# A nanobody against a SpoIIAA-like protein from Thiomicrorhabdus

An arginine projects from a loop of the SpoIIAA-like protein of Thiomicrorhabdus, offering a binder a positive charge, hydrogen-bond donors and a long flank to lie against. Near it are a nonpolar proline and methionine, and a helix bearing histidine and tyrosine rings. A 117-residue nanobody was varied against this site.

Target sequence: MGFTLHRDDENNLLHAHYEKETSYQDRIDLLDQLIEVLKIQPMMNVLINVSEAESHMSDDEQLEYGKRLARHAHYFLRNKTAIVKKHHNPHPFILVSAYAEGLDSIVEFSKVTEALAWINGEIS

Starting nanobody: QVQLVESGGGLVQSGDSLRLSCTASGRTISGFFMGWYRQAPGKRRELVADILSDGTTKYADSVKGRFTISRDNTKDTVYLQMNSLKPEDTAVYYCNALDPEEDEIYWGKGTQVTVSS

Backbone model:
């Protein structure tokens, strides 16, 4: 299993962390778990840390992941989603913003501390 | 299949009040997450107010204390009471419904609110 998901109700936060070895199925499983929580608590914020992850998805798998994200993009209208990564290439999750009508609701960061500050309304 | 129809928009002066209504047909809204979004010309659509199926509400900072969202599940209707209106509140206001059981989202066609100075 190539990820952890921790639910922090006190801080209204779902914290996902991809381990170094991640698969296509790991990304699908994480997305599905996020959606199941957001179906009940749609205002819970999300932090996805991919800074340690090494991608193992083929081009076809990336396309199919993107389609699955698009089908569920509306679960990211009522919250903030931060992506923490180490490289400059956009993470596929950023594509959700075009469908969610909330372009400012999904933001990428290089550091967890910056992501948390943004989620908590401490920076813009 | 759900259809959302907004009403209550119009032209008003700064400081006036308006009440928007959004009525659903096709299915009851009791389990839905309901919201109001708005879009001004040249700007992105933004959240104004949400009300969840359990009654929990959330407001954009720009409208807190002036706007109130409410729902009447017996009429399948969501309201937005807008007080102390400002010219920057001018926008098309859209009703939104999210059905988490069927994994579906619905949008109304919108109602124009114009606030003159």
């Amino acid at each position: 299993m190539g990820f952890t998901l921790h639910r922090d109700d006190e801080n209204n936060l779902l914290h996902a962390h991809y381990e170094k070895e991640t698969s296509y199925q790991d990304r699908i499983d994480l997305l599905d778990q996020l959606i199941e929580v957001l179906k009940i608590q749609p205002m819970m914020n999300v932090l996805i840390n991919v800074s340690e992850a090494e991608s193992h998805m083929s081009d076809d798998e990336q396309l199919e992941y993107g389609k699955r994200l698009a089908r569920h993009a509306h679960y990211f209208l009522r919250n903030k989603t931060a992506i923490v990564k180490k490289h400059h290439n956009p993470h596929p999750f950023i594509l959700v913003s075009a469908y969610a009508e909330g372009l400012d609701s999904i933001v990428e960061f290089s550091k967890v501390t910056e992501a948390l500050a943004w989620i908590n309304g401490e920076i813009s | 299949q759900v259809q959302l129809v907004e009403s209550g928009g119009g032209l008003v002066q700064s400081g006036d009040s308006l009440r928007l209504s959004c009525t659903a047909s096709g299915r009851t809204i009791s389990g839905f997450f309901m919201g109001w979004y708005r879009q001004a010309p040249g700007k992105r659509r933004e959240l104004v107010a949400d009300i969840l199926s359990d009654g929990t509400t959330k407001y954009a900072d720009s409208v807190k204390g002036r706007f109130t969202i409410s729902r009447d599940n017996t009429k399948d209707t969501v309201y937005l009471q807008m007080n102390s209106l400002k010219p920057e509140d001018t926008a098309v206001y859209y009703c939104n419904a999210l059905d988490p059981e069927e994994d579906e989202i619905y949008w109304g066609k919108g109602t124009q609110v114009t606030v003159s100075s």

None of these binders was made or assayed; structures and outcomes alike were computed. Residues are numbered sequentially along each chain, without an antibody numbering scheme.

## 1. L52F/D99Q

The binder's Leu52, in CDR2, rested on target Pro42 and Met43, while its Asp99, in CDR3, only grazed target Tyr75. Predicted affinity with L52F/D99Q showed a steep decline from the starting design.

No reliable complex emerged, and the pair was dropped. Either a bulky ring at 52 or the loss of charge at 99 could have been responsible.

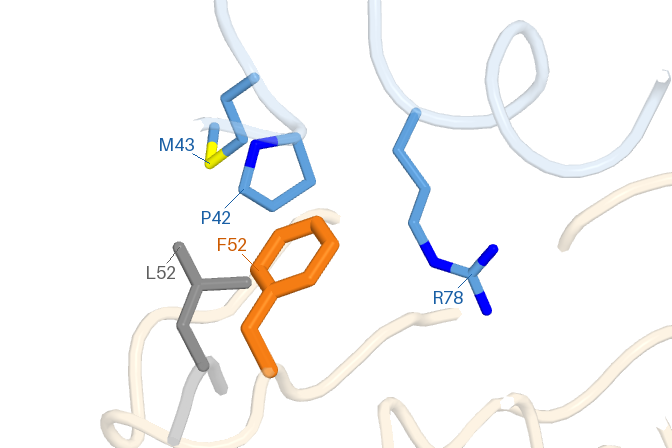
L52F beside target Pro42, Met43 and Arg78, with the old side chain gray, the new one orange and target residues blue. Dashes in these pictures mark polar contacts in a single prediction; some don't hold up in repeat predictions, and the text doesn't count them.

## 2. K58L

Lys58 of CDR2 lay along target Met43 and donated a hydrogen bond to the backbone of target Arg78. In terms of predicted binding, K58L made the binder far inferior to the starting design.

The variant could not be placed with confidence, and lysine stayed. Leucine is chemically compatible with methionine, but its shorter, branched side chain may have reached this one poorly.

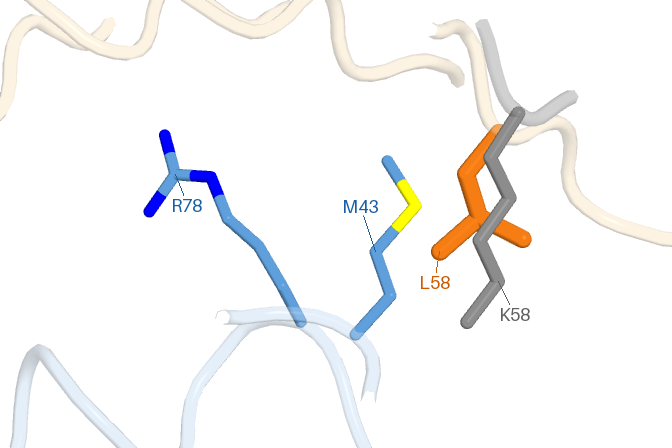
K58L with target Met43 and Arg78.

## 3. D103I

Asp103 of CDR3 formed hydrogen bonds with target His72, His74 and Tyr75, and leaned on the tyrosine. Computed affinity following D103I turned out much lower.

The binding geometry became uncertain, and the substitution was discarded. An isoleucine side chain cannot form hydrogen bonds, so it probably left these polar rings without a partner.

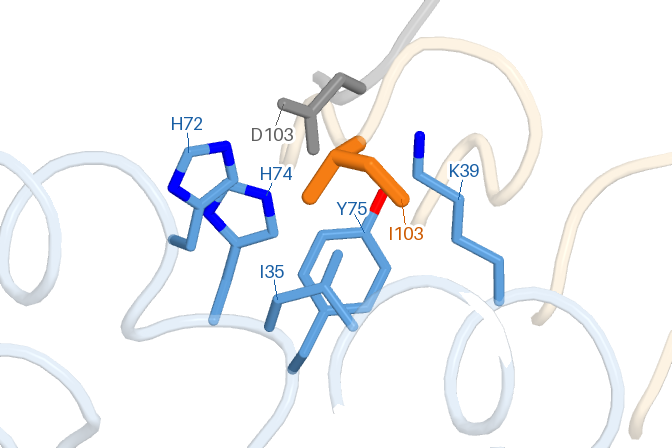
D103I laid onto the earlier design's pose, near target Lys39, His72, His74 and Tyr75.

## 4. N96D/D103H

Two polar CDR3 residues changed together: Asn96, hydrogen-bonded to target Arg78, and Asp103, the partner of the target's helical rings. Predicted affinity after N96D/D103H stood far below that of the starting design.

There was no dependable pose, and neither substitution was kept. Losing the carboxylate at 103 would fit the previous result, although the new charge at 96 may also have contributed.

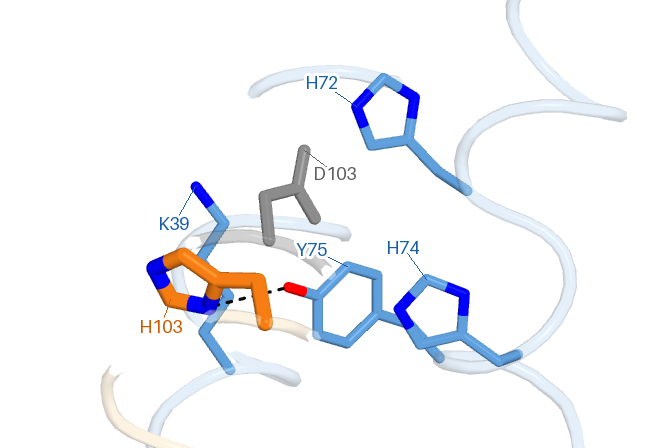
D103H with target Lys39, His72, His74 and Tyr75.

## 5. D50F/I105Y

Asp50 of CDR2 sat against target Met43 and Arg78, forming a salt bridge with the latter, and Ile105 of CDR3 touched target His74. The affinity prediction for D50F/I105Y was a sharp decline from the starting design.

The variant found no convincing position and was set aside. Replacing the arginine's counter-charge with a nonpolar ring was a plausible cause, but its effect could not be separated from that of the tyrosine.

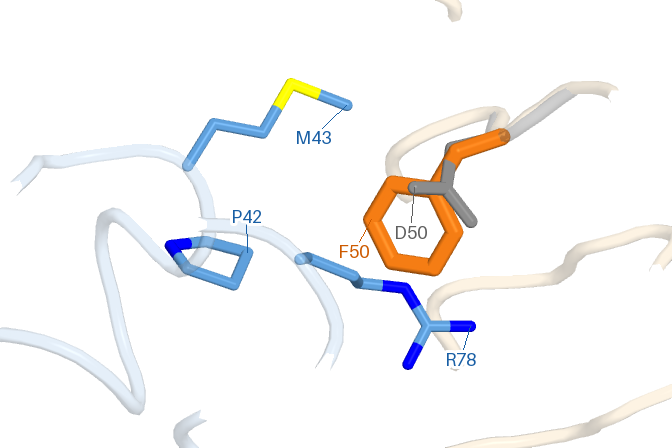
D50F superimposed on the earlier design's pose, with target Pro42, Met43 and Arg78.

## 6. F33H/I105M

Phe33 of CDR1 lay against target Lys39 and Pro42, and the binder's Ile105 against target His74. For binding the target, F33H/I105M was predicted to make the nanobody superior to the starting design.

His33 preserved the proline contact and added a hydrogen bond to the backbone of Lys39. Met105 remained on His74 and also reached target Leu77. A ring able to bond to an exposed backbone and a flexible chain able to extend the packing could each have helped. Both were carried forward in the best design so far.

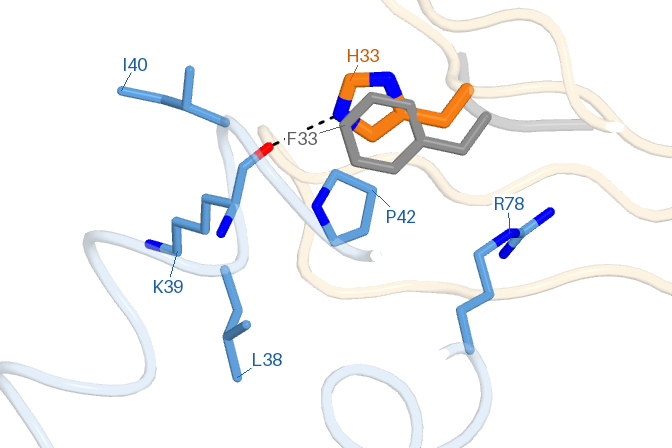
F33H among target Leu38, Lys39, Ile40, Pro42 and Arg78.

## 7. N96Q/P100L

In CDR3, Asn96 was hydrogen-bonded to target Arg78, and Pro100 rested on target Lys39. Modelled affinity following N96Q/P100L came out much lower than that of the best design so far.

No trustworthy complex was obtained, and the pair was dropped. The longer amide may have overshot the arginine, or the loop may have lost a shape imposed by proline.

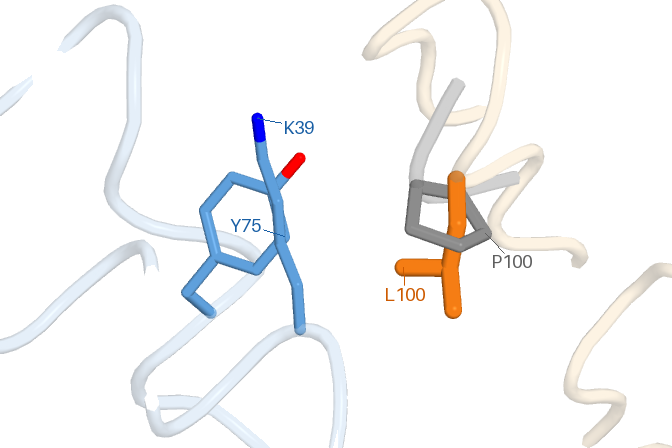
P100L with target Lys39 and Tyr75.

## 8. E104K

Glu104 of CDR3 made only glancing contact with target His74. After the charge reversal E104K, expected affinity stood far below that of the best design so far.

Lys104 found no lasting partner. Elsewhere the binder's Lys58 regained a hydrogen bond to the backbone of target Arg78, but target Lys39 lost its backbone bond to His33, its packing with Pro100 and a salt bridge it had by then formed with Asp103. The new positive charge may have disturbed the acidic CDR3 loop, so that a peripheral change altered its neighbours' contacts. Glutamate was retained.

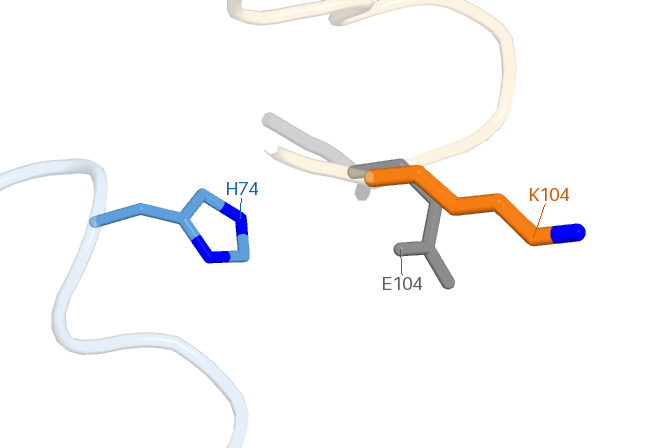
E104K beside target His74.

## 9. L52H

The binder's Leu52, lying on target Pro42 and Met43, was now changed alone. Predicted affinity with L52H showed no real departure from the best design so far.

His52 kept both contacts and formed a hydrogen bond to the backbone of target Ile40. The binder's His33 backbone and Leu98 also engaged target Arg78, and its Tyr37 met target Leu103. These additions brought no evident gain, perhaps because the cost of stripping water from histidine offset them. Leucine stayed.

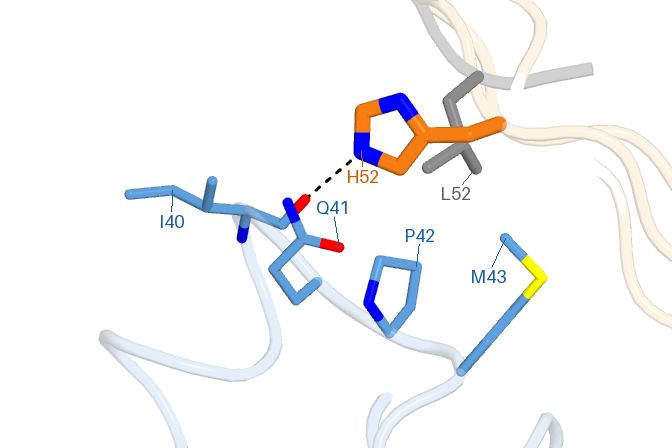
L52H with target Ile40, Gln41, Pro42 and Met43.

## 10. D50Y/D99P

The binder's Asp50 paired with target Arg78 and touched Met43, whereas its Asp99 scarcely met target Tyr75. In terms of computed binding, D50Y/D99P left the nanobody far inferior to the best design so far.

Its placement was unresolved, and it was discarded. An aromatic ring had again displaced the salt-bridging acid, though proline could also have distorted CDR3.

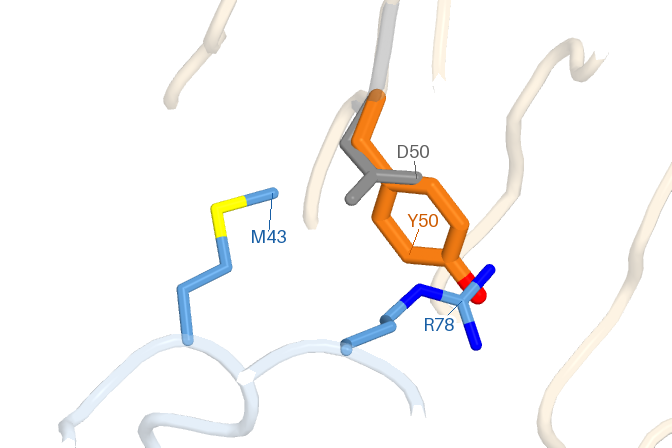
D50Y laid onto the earlier design's pose, beside target Met43 and Arg78.

## 11. N96W/D99S

This variant altered the binder's Asn96, bonded to target Arg78, and Asp99, at the fringe of target Tyr75. Predicted affinity following N96W/D99S turned out much lower.

No credible pose resulted, and both residues reverted. Tryptophan may have crowded the arginine, or serine may have failed to support the loop as aspartate did.

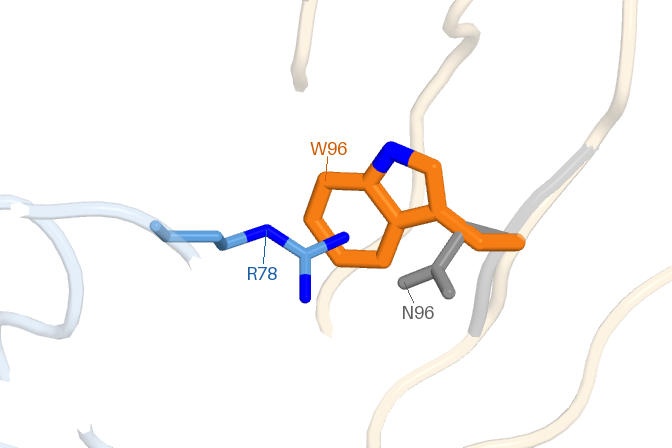
N96W overlaid on the earlier design's pose, with target Arg78.

## 12. K58W

In the best design so far, Lys58 of CDR2 simply lay against target Met43. Modelled affinity after K58W stood far above that of this design.

Trp58 touched the same methionine and acquired no new partner, so the gain presumably came from the quality of the contact. A broad indole ring suits methionine's polarizable sulfur and can cover surface that leucine could not. Removal of the positive charge was unlikely to be the whole explanation, since K58L had removed it too. This variant became the best design so far.

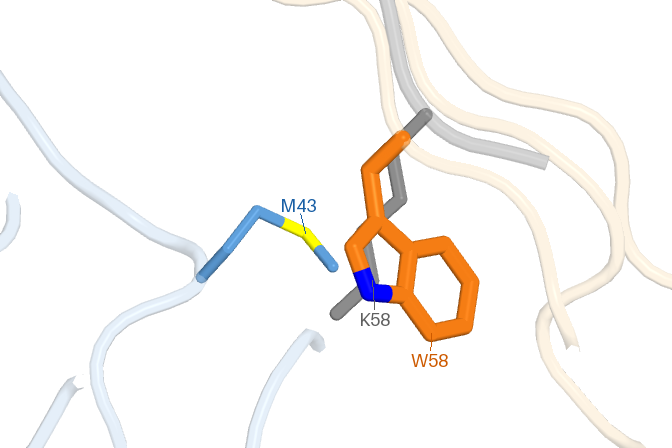
K58W beside target Met43.

## 13. D99F

The binder's Asp99, in marginal contact with target Tyr75, was here replaced on its own. The affinity prediction for D99F was a large decline from the best design so far.

The complex was no longer well defined, and aspartate was kept. Its direct contacts did not explain the loss; it may have helped shape CDR3. The result also made it unsafe to blame L52F, D50Y or N96W for the earlier declines, because each had come with a substitution at 99.

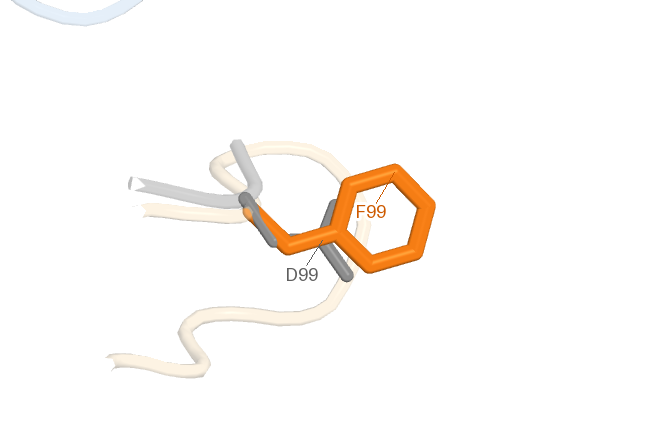
D99F, with no target residue near enough to be drawn.

## 14. W58L/E104D

The binder's Trp58 covered target Met43, and its Glu104 brushed target His74. W58L/E104D was predicted to make the nanobody a far weaker binder than the best design so far.

The variant had no reliable pose and was dropped. Leucine at 58 had already fared badly alone, which made it the likelier cause, although shortening the acid at 104 may have added to the loss.

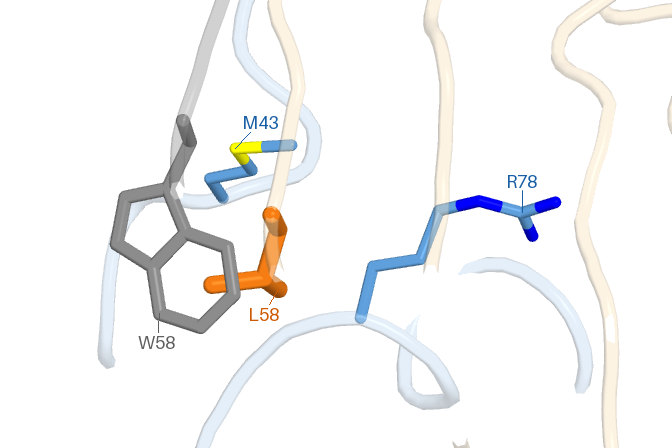
W58L with target Met43 and Arg78.

## 15. L52M

With Trp58 in place, the binder's Leu52 rested on target Pro42 alone. Computed affinity following L52M turned out lower.

Met52 reached both Pro42 and Met43, so lost contact did not account for the decline. Ordering a more flexible side chain may have cost more than the added packing returned. Leucine was retained.

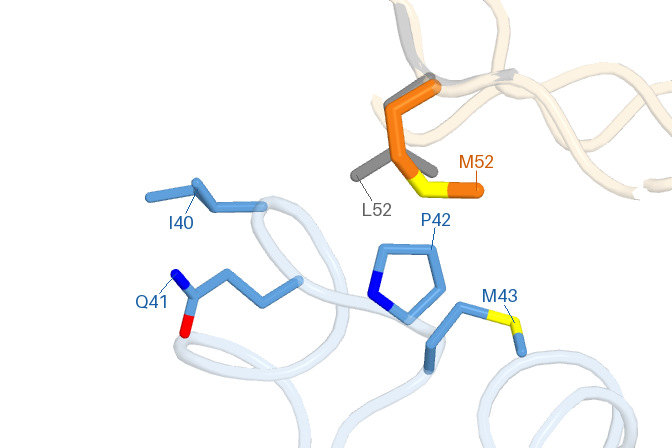
L52M with target Ile40, Gln41, Pro42 and Met43.

## What the target asks of a binder

The best design overall was variant 12, carrying F33H/K58W/I105M. It was predicted to bind far better than the starting nanobody, and its interface was modelled with confidence.

Final sequence: QVQLVESGGGLVQSGDSLRLSCTASGRTISGFHMGWYRQAPGKRRELVADILSDGTTWYADSVKGRFTISRDNTKDTVYLQMNSLKPEDTAVYYCNALDPEEDEMYWGKGTQVTVSS

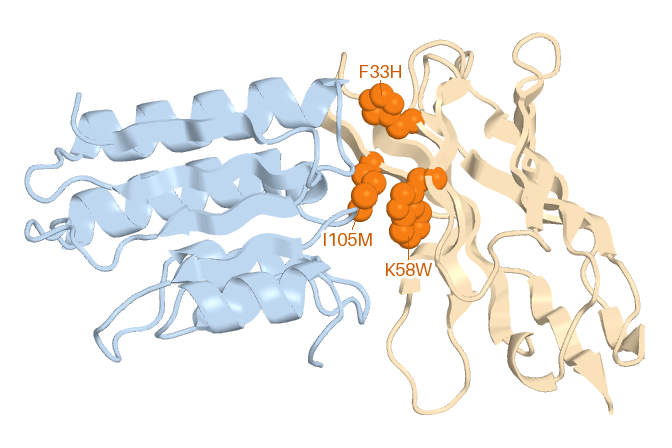
The whole final complex, with the target pale blue, the binder pale orange and the side chains changed by F33H/K58W/I105M as orange spheres.

The predictions favored a broad aromatic side chain at binder position 58, against target Met43, and this was the only gain traced to a single substitution. Leucine at 52 suited target Pro42, with histidine about equal. A hydrogen-bonding ring at 33, facing the target's Lys39 backbone, and a flexible nonpolar chain at 105, spanning its His74 and Leu77, were favored as a pair.

The favored designs also kept short polar partners for the target's basic residues: Asp50 and Asn96 for Arg78, and Asp103 for Lys39 and the neighbouring His74 and Tyr75. Of these binder positions, only 103 was varied alone. The binder's Leu98 and Pro100 supplied packing around them. In the framework, which was never varied, Arg44 paired with target Asp104, Tyr37 and Arg45 met target Leu103, and Leu47 touched target Met43.

The predictions argued against leucine at 58, methionine at 52, isoleucine at 103, phenylalanine at 99 and lysine at 104, and every variant that removed Asp50 or Asn96 fared badly. They favored preserving the CDR3 acids at 99 and 104 even though these hardly met the target, and they did not consistently reward a substitution for adding contacts.